Interviewer: The target is cytochrome c from Cytophagales, possibly just one domain of it.

Target sequence: MNRQTGAWIILVVFFLFACEGEKKKDRFGHLDYRTKIRLRQYLGEGKRLYEIHCANCHQADGAGLARLYPPLKNSDYLLANRQEVICGMRHGQKGEIIVNGIMYNMEMPPIPSITDLEIAEIATYIYTEFADSVHIVTLNDVADIMKNCDTSAK

The binder is an 85-residue minibinder.

Starting binder: MSRRERDERLRLIANIRQIEFLYEGAFRRAKNPERRREILRVIGAKAKRLEERIARGEVSPENRRFARRLLRYARRLYREAKAAA

Here is the predicted structure of the unmutated complex.
Amino acid sequence: MNRQTGAWIILVVFFLFACEGEKKKDRFGHLDYRTKIRLRQYLGEGKRLYEIHCANCHQADGAGLARLYPPLKNSDYLLANRQEVICGMRHGQKGEIIVNGIMYNMEMPPIPSITDLEIAEIATYIYTEFADSVHIVTLNDVADIMKNCDTSAK
Amino acid sequence: MSRRERDERLRLIANIRQIEFLYEGAFRRAKNPERRREILRVIGAKAKRLEERIARGEVSPENRRFARRLLRYARRLYREAKAAA
């Protein structure tokens, strides 16, 4: 009985690992070749810049830190507040926000000397990796958002 | 210096700027004692994490002296904040 039960457990674990591998391949299957190449370039630079500027607070896996730094992974705020997220990279963010039902009030500093292209690359990475939103945030998208950023106190 | 080492240095600089922002931009301006203690704990935790990375050998040889200098600076900011709390 125990040896047969052990064999079943091993089969289930193997099946789960195989499924996880297939999920990564399917994420980009709907994109044409040129878009895949451009997306990979943005994700590569976006990940590098995320590790430099963002991961010290939000962590490498985007999980945040307790009640001090909000998660980016599976964040309802991230999905609902794209303009504020992108503006915050340039201008910082102040005031209370609610993320997945939890209140956060730690100020987020601006990233000094960050360019619109770098913001686009970080945003592409953040939304692709933490929000399962596979598309390129373009330089034009960021430039348009920057025209309307609310820098006044909340 | 390789690109990897330059990126590591930039990440170290960003970490220290974030600690400076917590001290100058948040801690010194906070009036609520509980909020000041929360910010102090975060400054301390960031300095401790840098110390641990250096101790575990997670900083390249090319940046190790620079990281130790930044750790001394982070520790000074923590002591100043603690004395003012």

Every structure and every change in binding discussed here is a computer prediction, and no experiment has checked any of them. The first variant joins A14N + Q18F, both in the binder's helix 1. What happens?

Designer: Predicted affinity increases by a large margin, so both mutations are carried forward. Before, Ala14 has only marginal contact with the target's Ile52 and Asn56, while Gln18 hydrogen-bonds to the backbone of His53 and packs against Cys57. Afterwards, Asn14 hydrogen-bonds to the backbone of Ile52, and Phe18 packs against Asn56, Cys57, Leu65 and Tyr69. A likely reason is that a large nonpolar side chain suits Leu65 and Tyr69 better than a polar one. The pose also shifts, and the binder's Glu38 gains contacts with Ala66 and the backbone of Arg67, so neither mutation can claim the gain alone.

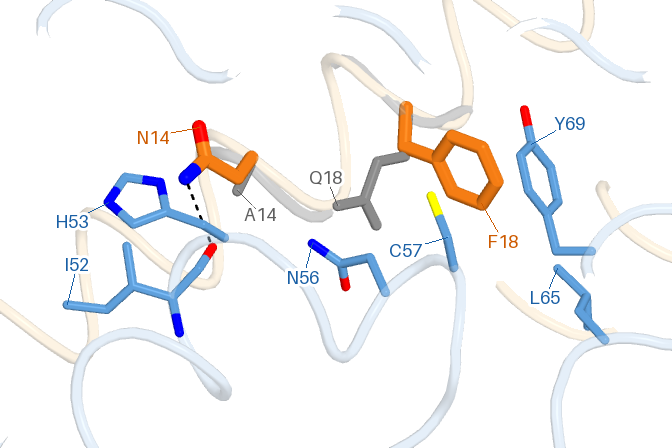
Q18F and A14N with target residues Ile52, His53, Asn56, Cys57, Leu65 and Tyr69, the old binder laid onto the new pose; old side chains are gray, new ones orange and target residues blue. In every panel, a dashed line is a polar contact in that particular model; only those that persist from model to model count as bonds in the text.

Interviewer: Next is E5Y + E38S. Where do these sit, and how does the variant compare?

Designer: Predicted affinity decreases sharply, and the running best stays. Position 5, in helix 1, has no steady target contact with either residue. Position 38, in helix 2, is different: Glu38 packs against the target's Ala66, Arg67 and Leu68 and hydrogen-bonds to the backbone of Arg67, whereas Ser38 holds none of that. The shorter side chain probably gives up useful contact with this loop, although the pairing leaves E5Y's share unknown.

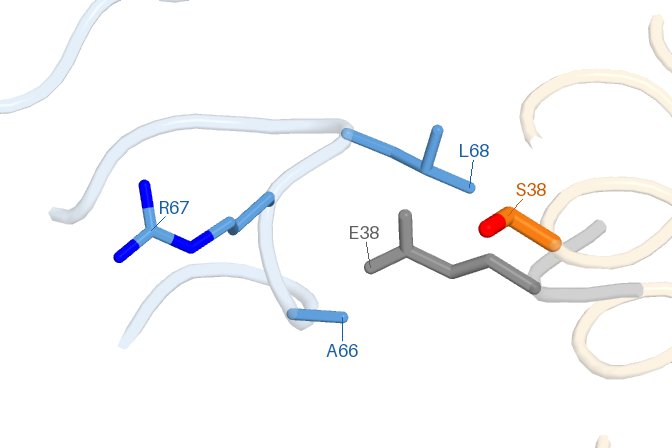
E38S with target residues Ala66, Arg67 and Leu68.

Interviewer: Now R3E + N14T, both in helix 1. What do they do?

Designer: This variant loses ground: predicted affinity decreases, and neither mutation is kept. In the running best, Arg3 forms a salt bridge with the target's Glu45 and packs along Arg48, despite sharing that residue's positive charge. Glu3 has no steady contact, plausibly because its negative charge is repelled by Glu45. Thr14 keeps the hydrogen bond to the backbone of Ile52, and adds packing on Ile52 and a hydrogen bond to Asn56. The contacts therefore point towards position 3 as the weak spot, without proving it.

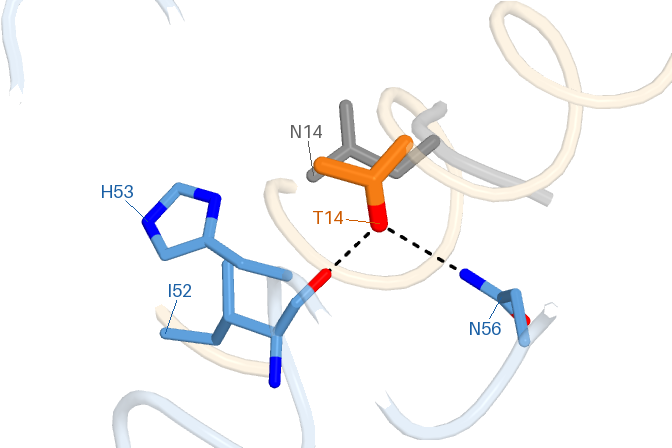
N14T with target residues Ile52, His53 and Asn56.

Interviewer: F18I + E38A changes one residue in each of the first two helices. What is the result?

Designer: A large decrease in predicted affinity, so Phe18 and Glu38 remain. Phe18 packs against four target residues, Asn56, Cys57, Leu65 and Tyr69, but Ile18 reaches only Cys57. Ala38 keeps little more than a graze of Leu68. Some contacts appear elsewhere: the binder's Asn14 hydrogen-bonds to His53, Asn15 to Asn56, and Phe21 packs on Pro109. They evidently don't compensate in the prediction. Both new side chains are smaller, which probably explains the lost contact, but the two effects can't be separated.

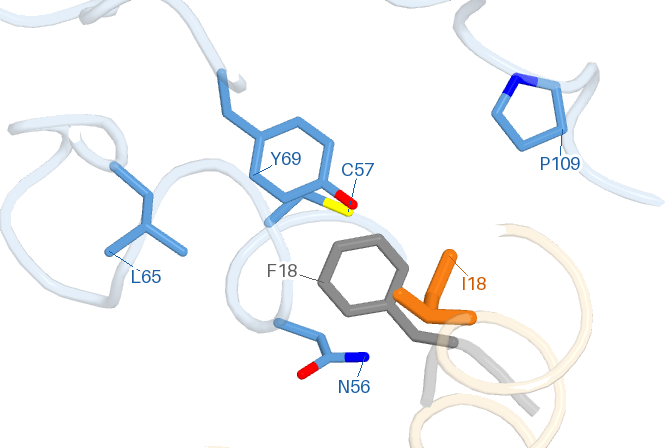
F18I with target residues Asn56, Cys57, Leu65, Tyr69 and Pro109.

Interviewer: R35Q + K46F stays within helix 2. How does it fare?

Designer: Predicted affinity decreases, and the running best is unchanged. Arg35 packs against the target's Met106, and Lys46 hydrogen-bonds to the backbone of Asn56. Gln35 and Phe46 make no steady contact. Glu38, though not mutated, also loses its hold on Arg67 and Leu68, while the backbone of Asn14 gains a hydrogen bond to Asn56. Phenylalanine can't replace lysine's side-chain hydrogen bond, which may be part of the cost.

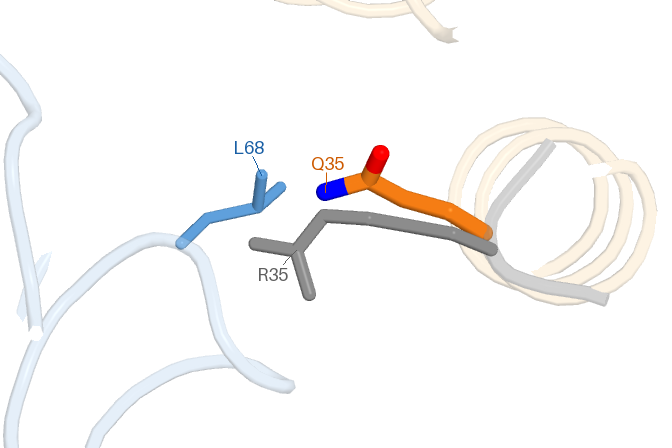
R35Q with target residue Leu68, the old binder laid onto the new pose.

Interviewer: Then a set of four: S2I + R11H + F18A + E38K. What does the prediction say?

Designer: Predicted affinity falls by a large margin, and none of the four is adopted. The model doesn't settle on a reliable placement, so there are no new contacts to read. What was at stake is clear enough: Arg11 packs on Glu51 and Ile52, Phe18 covers Asn56, Cys57, Leu65 and Tyr69, and Glu38 holds the loop at Ala66 to Leu68. Ser2 has no steady contact. Alanine offers far less nonpolar surface than phenylalanine, a probable contributor, but blame can't be divided among four mutations.

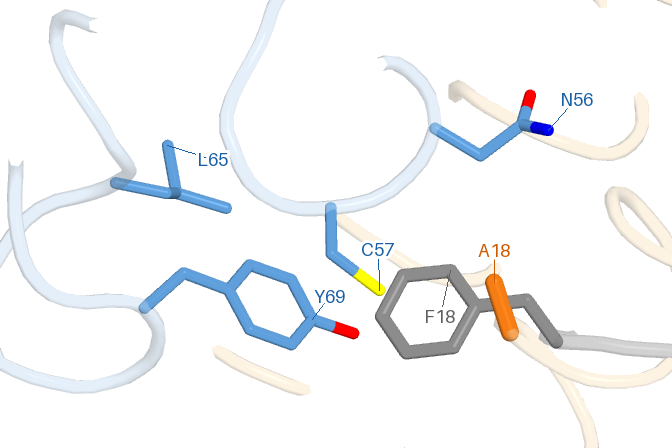
F18A with target residues Asn56, Cys57, Leu65 and Tyr69.

Interviewer: N14G + E38N comes next. What changes?

Designer: Predicted affinity decreases strongly, leaving the running best in place. Again there is no dependable pose. Asn14 had supplied a side-chain hydrogen bond to the backbone of Ile52, which glycine, with no side chain to offer, cannot make. Asparagine at 38 is shorter than glutamate and uncharged, and may not recover the contacts with Ala66, Arg67 and Leu68. Either change could matter; the variant doesn't say which.

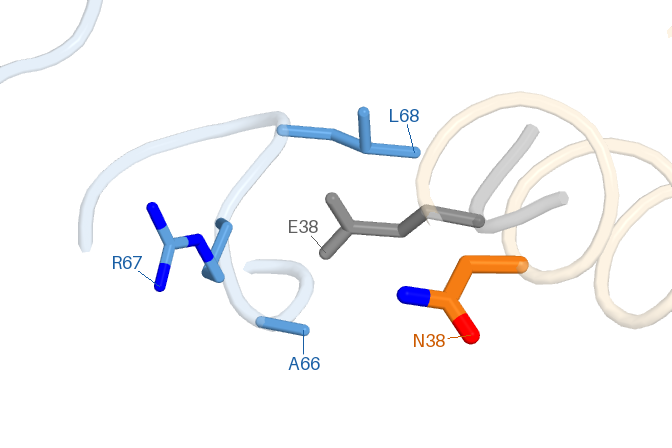
E38N with target residues Ala66, Arg67 and Leu68.

Interviewer: What about R3S + E5H + N14R + F18M, all in helix 1?

Designer: It ranks far behind, with a large predicted decrease in affinity, and is set aside. No trustworthy placement emerges. Three of the four positions had contacts to lose: Arg3 with Glu45 and Arg48, Asn14 with the backbone of Ile52, and Phe18 with its nonpolar patch. Only Glu5 had none. Serine's lack of charge rules out the salt bridge to Glu45, one plausible cost among several.

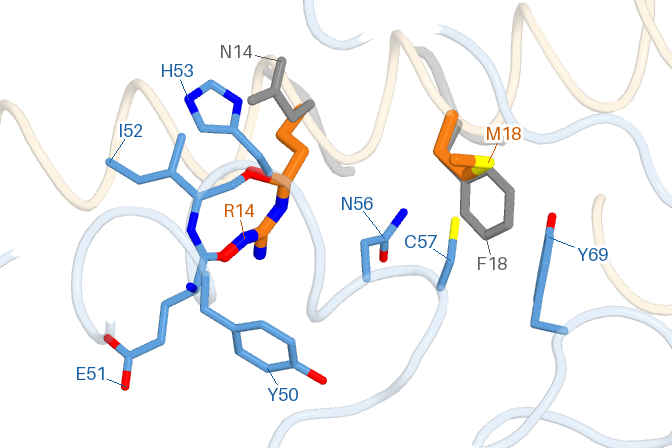
F18M and N14R with target residues Tyr50, Glu51, Ile52, His53, Asn56, Cys57 and Tyr69.

Interviewer: Another four: R3Q + E5D + N15T + E38L. Where does that land?

Designer: Predicted affinity is about unchanged, so the running best is kept. Gln3 gives up the salt bridge with Glu45 and only brushes Arg48. Asp5 is as uninvolved as Glu5. Thr15 gains a hydrogen bond to Asn56, which Asn15 had merely touched. Leu38 loses the hydrogen bond to the backbone of Arg67 but still packs on Ala66 and Leu68, as a nonpolar side chain plausibly can. Gains and losses may offset one another here.

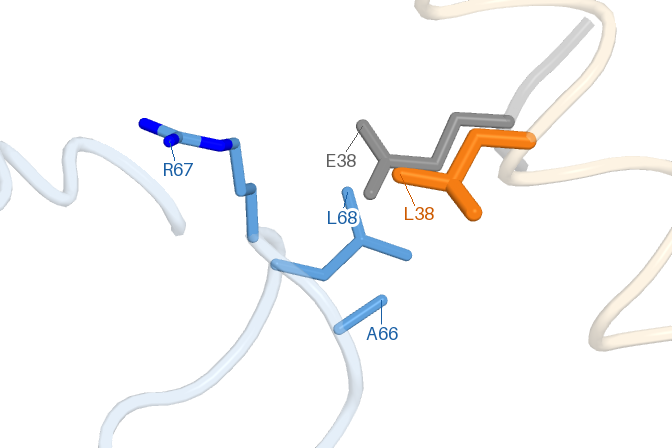
E38L with target residues Ala66, Arg67 and Leu68.

Interviewer: R3E + D7K + F18M + K46Q touches both helices. What is the outcome?

Designer: Predicted affinity drops by a large margin, and all four are left out. The pose is unreliable, so only the old contacts can guide us. Asp7 forms a salt bridge with the target's Arg48 and packs on Arg48 and Ile52; lysine would put positive charge near positive charge. R3E likewise places negative charge near Glu45. These two charge reversals are reasonable suspects, but Phe18 and Lys46 also had contacts at risk.

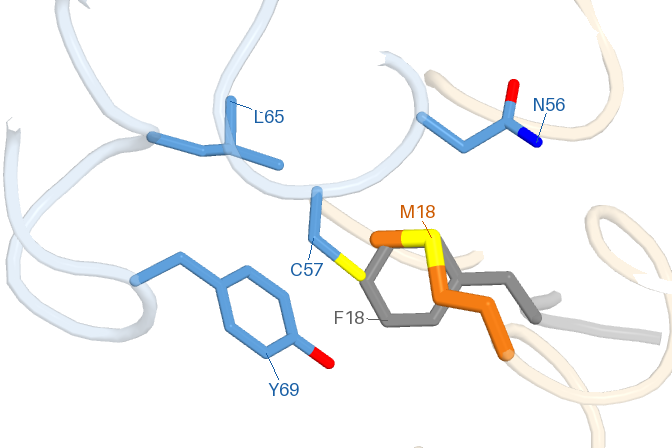
F18M with target residues Asn56, Cys57, Leu65 and Tyr69.

Interviewer: R3V + E5F puts two nonpolar residues near the start of helix 1. Does the prediction move?

Designer: Yes, downwards: predicted affinity decreases, and Arg3 and Glu5 stay. Val3 has no steady contact, so the salt bridge to Glu45 and the packing on Arg48 both go. Phe5 finds nothing to hold, just like Glu5 before it. An uncharged valine can't pair with Glu45, which probably accounts for some of the loss.

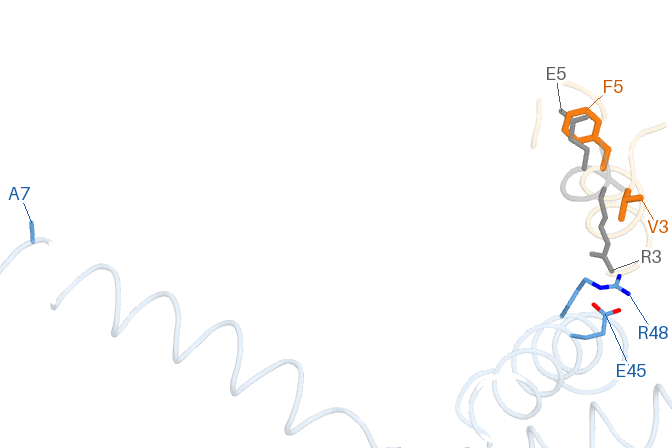
R3V and E5F with target residues Ala7, Glu45 and Arg48.

Interviewer: Then F21H + R37A, one in helix 1 and one in helix 2?

Designer: Predicted affinity decreases, so neither goes forward. The contacts barely show why. Phe21 and His21 both lightly touch the target's Tyr69, Met106 and Glu107, and position 37 has no steady contact before or after. Histidine is more polar than phenylalanine, which might suit Met106 less well, but that is a tentative reading.

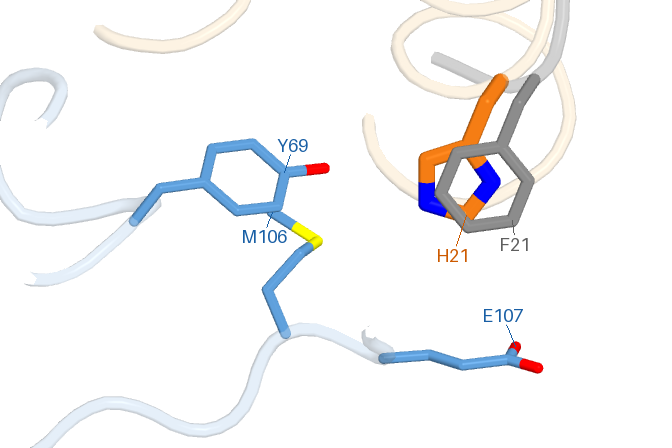
F21H with target residues Tyr69, Met106 and Glu107.

Interviewer: N15G + F18L + A26G + R69A spans helix 1 and helix 3. How does it compare?

Designer: Predicted affinity increases, and all four mutations join the running best. Leu18 still packs on Asn56, Cys57 and Tyr69, though not on Leu65, which Lys46 now packs against instead. Gly15 keeps a light touch on Asn56, Gly26 loses Ala26's packing on Met106, and position 69 is away from the target throughout. Leucine remains nonpolar and fairly large, so it plausibly still suits this patch. The contacts don't explain why the variant improves.

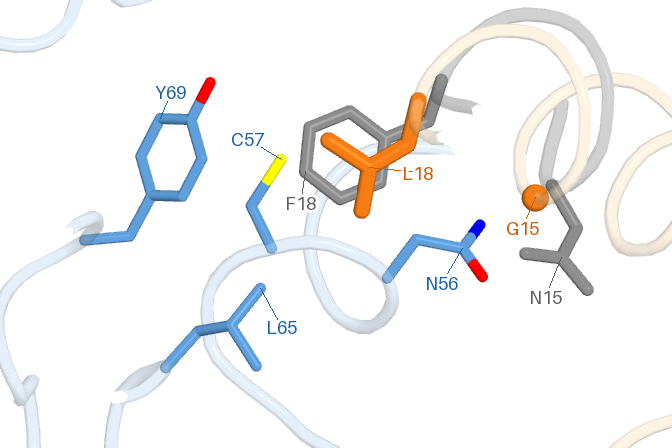
F18L and N15G with target residues Asn56, Cys57, Leu65 and Tyr69.

Interviewer: From that new running best, F21L + Y73E. What follows?

Designer: Predicted affinity increases again, and both are carried forward. Phe21 packs on Met106, while Leu21 packs on Pro109, one nonpolar contact exchanged for another. Position 73, in helix 3, has no steady contact either way. Meanwhile Glu38 stops packing on Arg67, and Lys46 loses its hydrogen bond to the backbone of Asn56. On contacts alone, the improvement isn't accounted for.

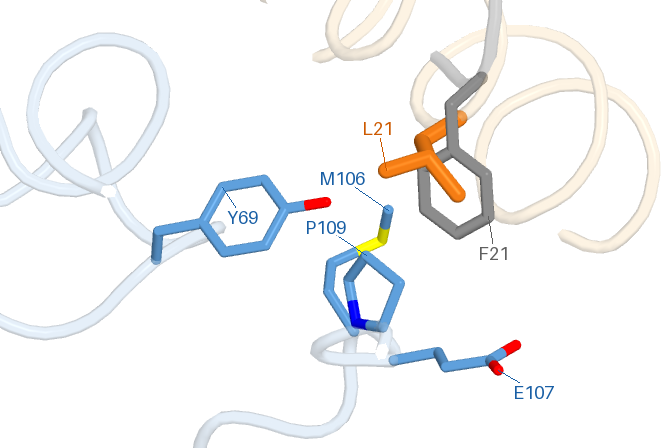
F21L with target residues Tyr69, Met106, Glu107 and Pro109.

Interviewer: R11M + E38L is next. What does it do?

Designer: A large predicted decrease in affinity; the running best holds. Arg11 packs on Glu51 and Ile52, and its backbone hydrogen-bonds to Asn56. Glu38 hydrogen-bonds to the backbone of Arg67 and packs on Leu68. With the variant, no pose is reliable. Methionine lacks arginine's charge, which may matter beside Glu51, but the fault could lie with either mutation or the pair.

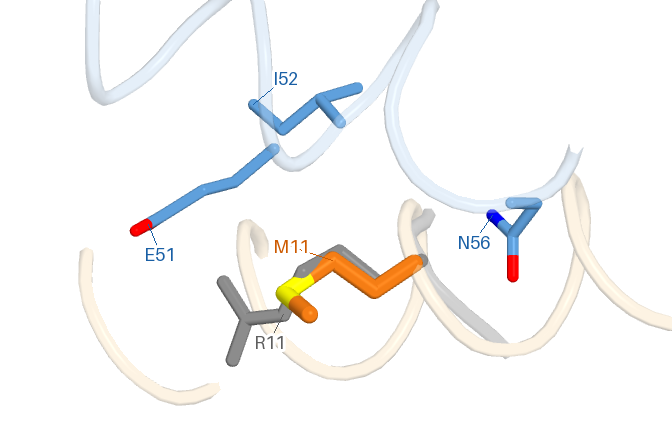
R11M with target residues Glu51, Ile52 and Asn56, the variant laid onto the earlier design's pose.

Interviewer: And R3K + R17M + G26E + V42L?

Designer: Predicted affinity decreases by a large margin, and nothing is retained. Lys3 keeps the positive charge, so charge alone doesn't explain the result. Val42, in helix 2, had packed on Leu65 and Leu68, while Arg17 and Gly26 only skimmed Pro112 and Met106. Without a reliable pose, the contacts can't identify the cause.

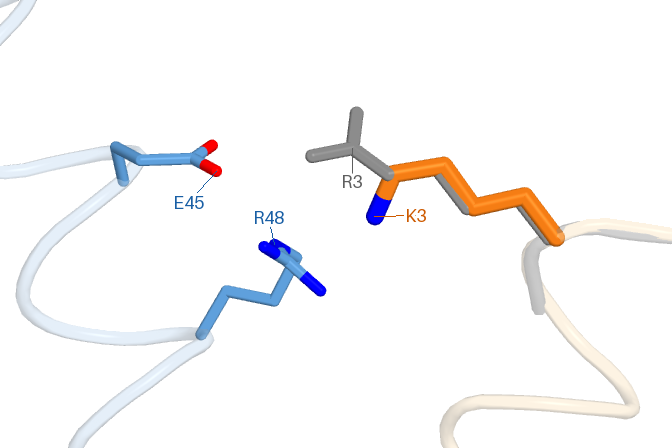
R3K with target residues Glu45 and Arg48, the variant laid onto the earlier design's pose.

Interviewer: L10F + L18R alters two leucines in helix 1. What is predicted?

Designer: Predicted affinity decreases greatly, and both leucines stay. Leu10 packs on Ile52, and Leu18 packs on Asn56, Cys57, Leu65 and Tyr69. The new pose is uncertain. Placing a charged arginine against that largely nonpolar patch is a probable problem, though the bulkier Phe10 may contribute.

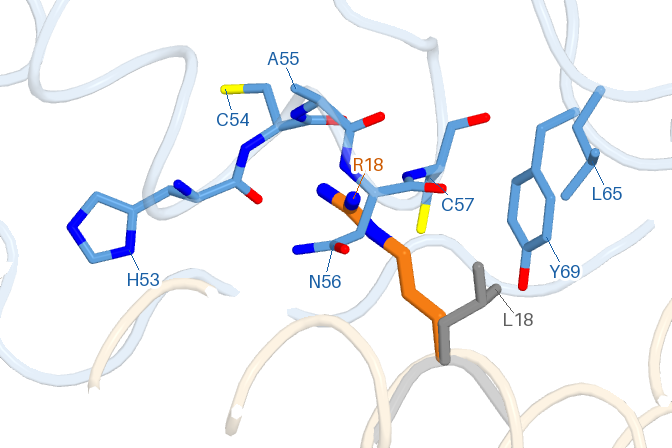
L18R with target residues His53, Cys54, Ala55, Asn56, Cys57, Leu65 and Tyr69, the variant laid onto the earlier design's pose.

Interviewer: Now R11I + E38D. How does this one compare?

Designer: Predicted affinity is about the same, so the running best doesn't change. Ile11 keeps the packing on Glu51 and Ile52 and the backbone hydrogen bond to Asn56. Asp38 loses steady contact, and Arg35 drops a hydrogen bond to the backbone of Arg67. Why those losses cost so little isn't clear from the contacts.

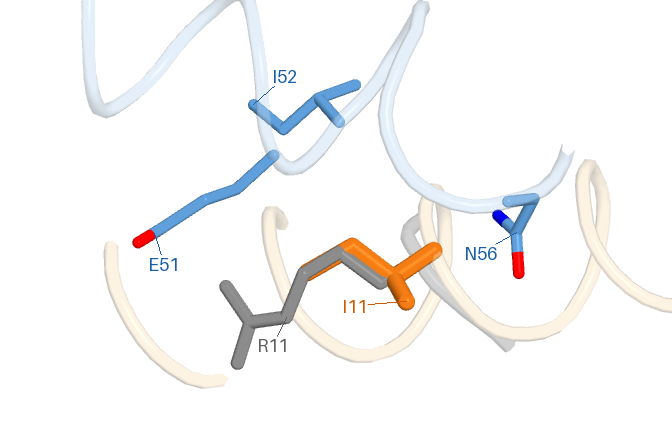
R11I with target residues Glu51, Ile52 and Asn56.

Interviewer: That is the last variant. Which design finishes on top?

Designer: The one made by F21L + Y73E. Relative to the start it carries A14N, N15G, Q18L, F21L, A26G, R69A and Y73E, and its predicted affinity is far higher.

Final binder: MSRRERDERLRLINGIRLIELLYEGGFRRAKNPERRREILRVIGAKAKRLEERIARGEVSPENRRFARALLREARRLYREAKAAA

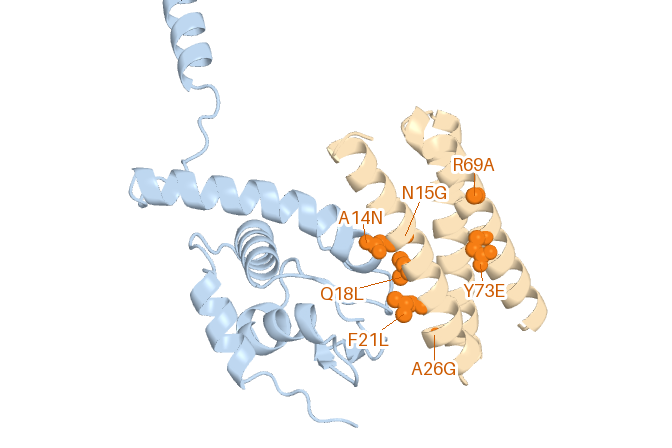
The whole final complex, with the target in pale blue, the binder in pale orange and the side chains that differ from the start as orange spheres.

Interviewer: So what does this target want from a binder?

Designer: The predictions favor a sizeable nonpolar side chain at position 18, against Asn56, Cys57, Leu65 and Tyr69. Phenylalanine and leucine both appear in improved designs; variants with isoleucine, methionine, alanine or arginine there all fall far behind, always alongside other mutations. Leu10, Leu21, Ile39 and Val42 extend the nonpolar contact to Ile52, Pro109, Leu68 and Leu65.

At the start of helix 1, charges should complement the target: Arg3 facing Glu45, and Asp7 facing Arg48. Glutamate or valine at 3 accompanies losses, while glutamine is tolerated in one combination. Asn14 is worth keeping for its hydrogen bond to the backbone of Ile52; glycine and arginine there appear only in much weaker variants.

In helix 2, Glu38 is the safest choice beside Arg67 and Leu68. Serine, alanine, asparagine and lysine accompany large losses, but aspartate holds level once and leucine gives mixed results. Lys46, near Leu65 and Gln59, is also best left alone. At position 11, isoleucine looks tolerable, while histidine and methionine occur only in poor variants.

The main things to avoid are charge or lost bulk at 18 and reversed charge at 3 or 7. Since every variant combines mutations, these remain leanings, not settled rules for any single position.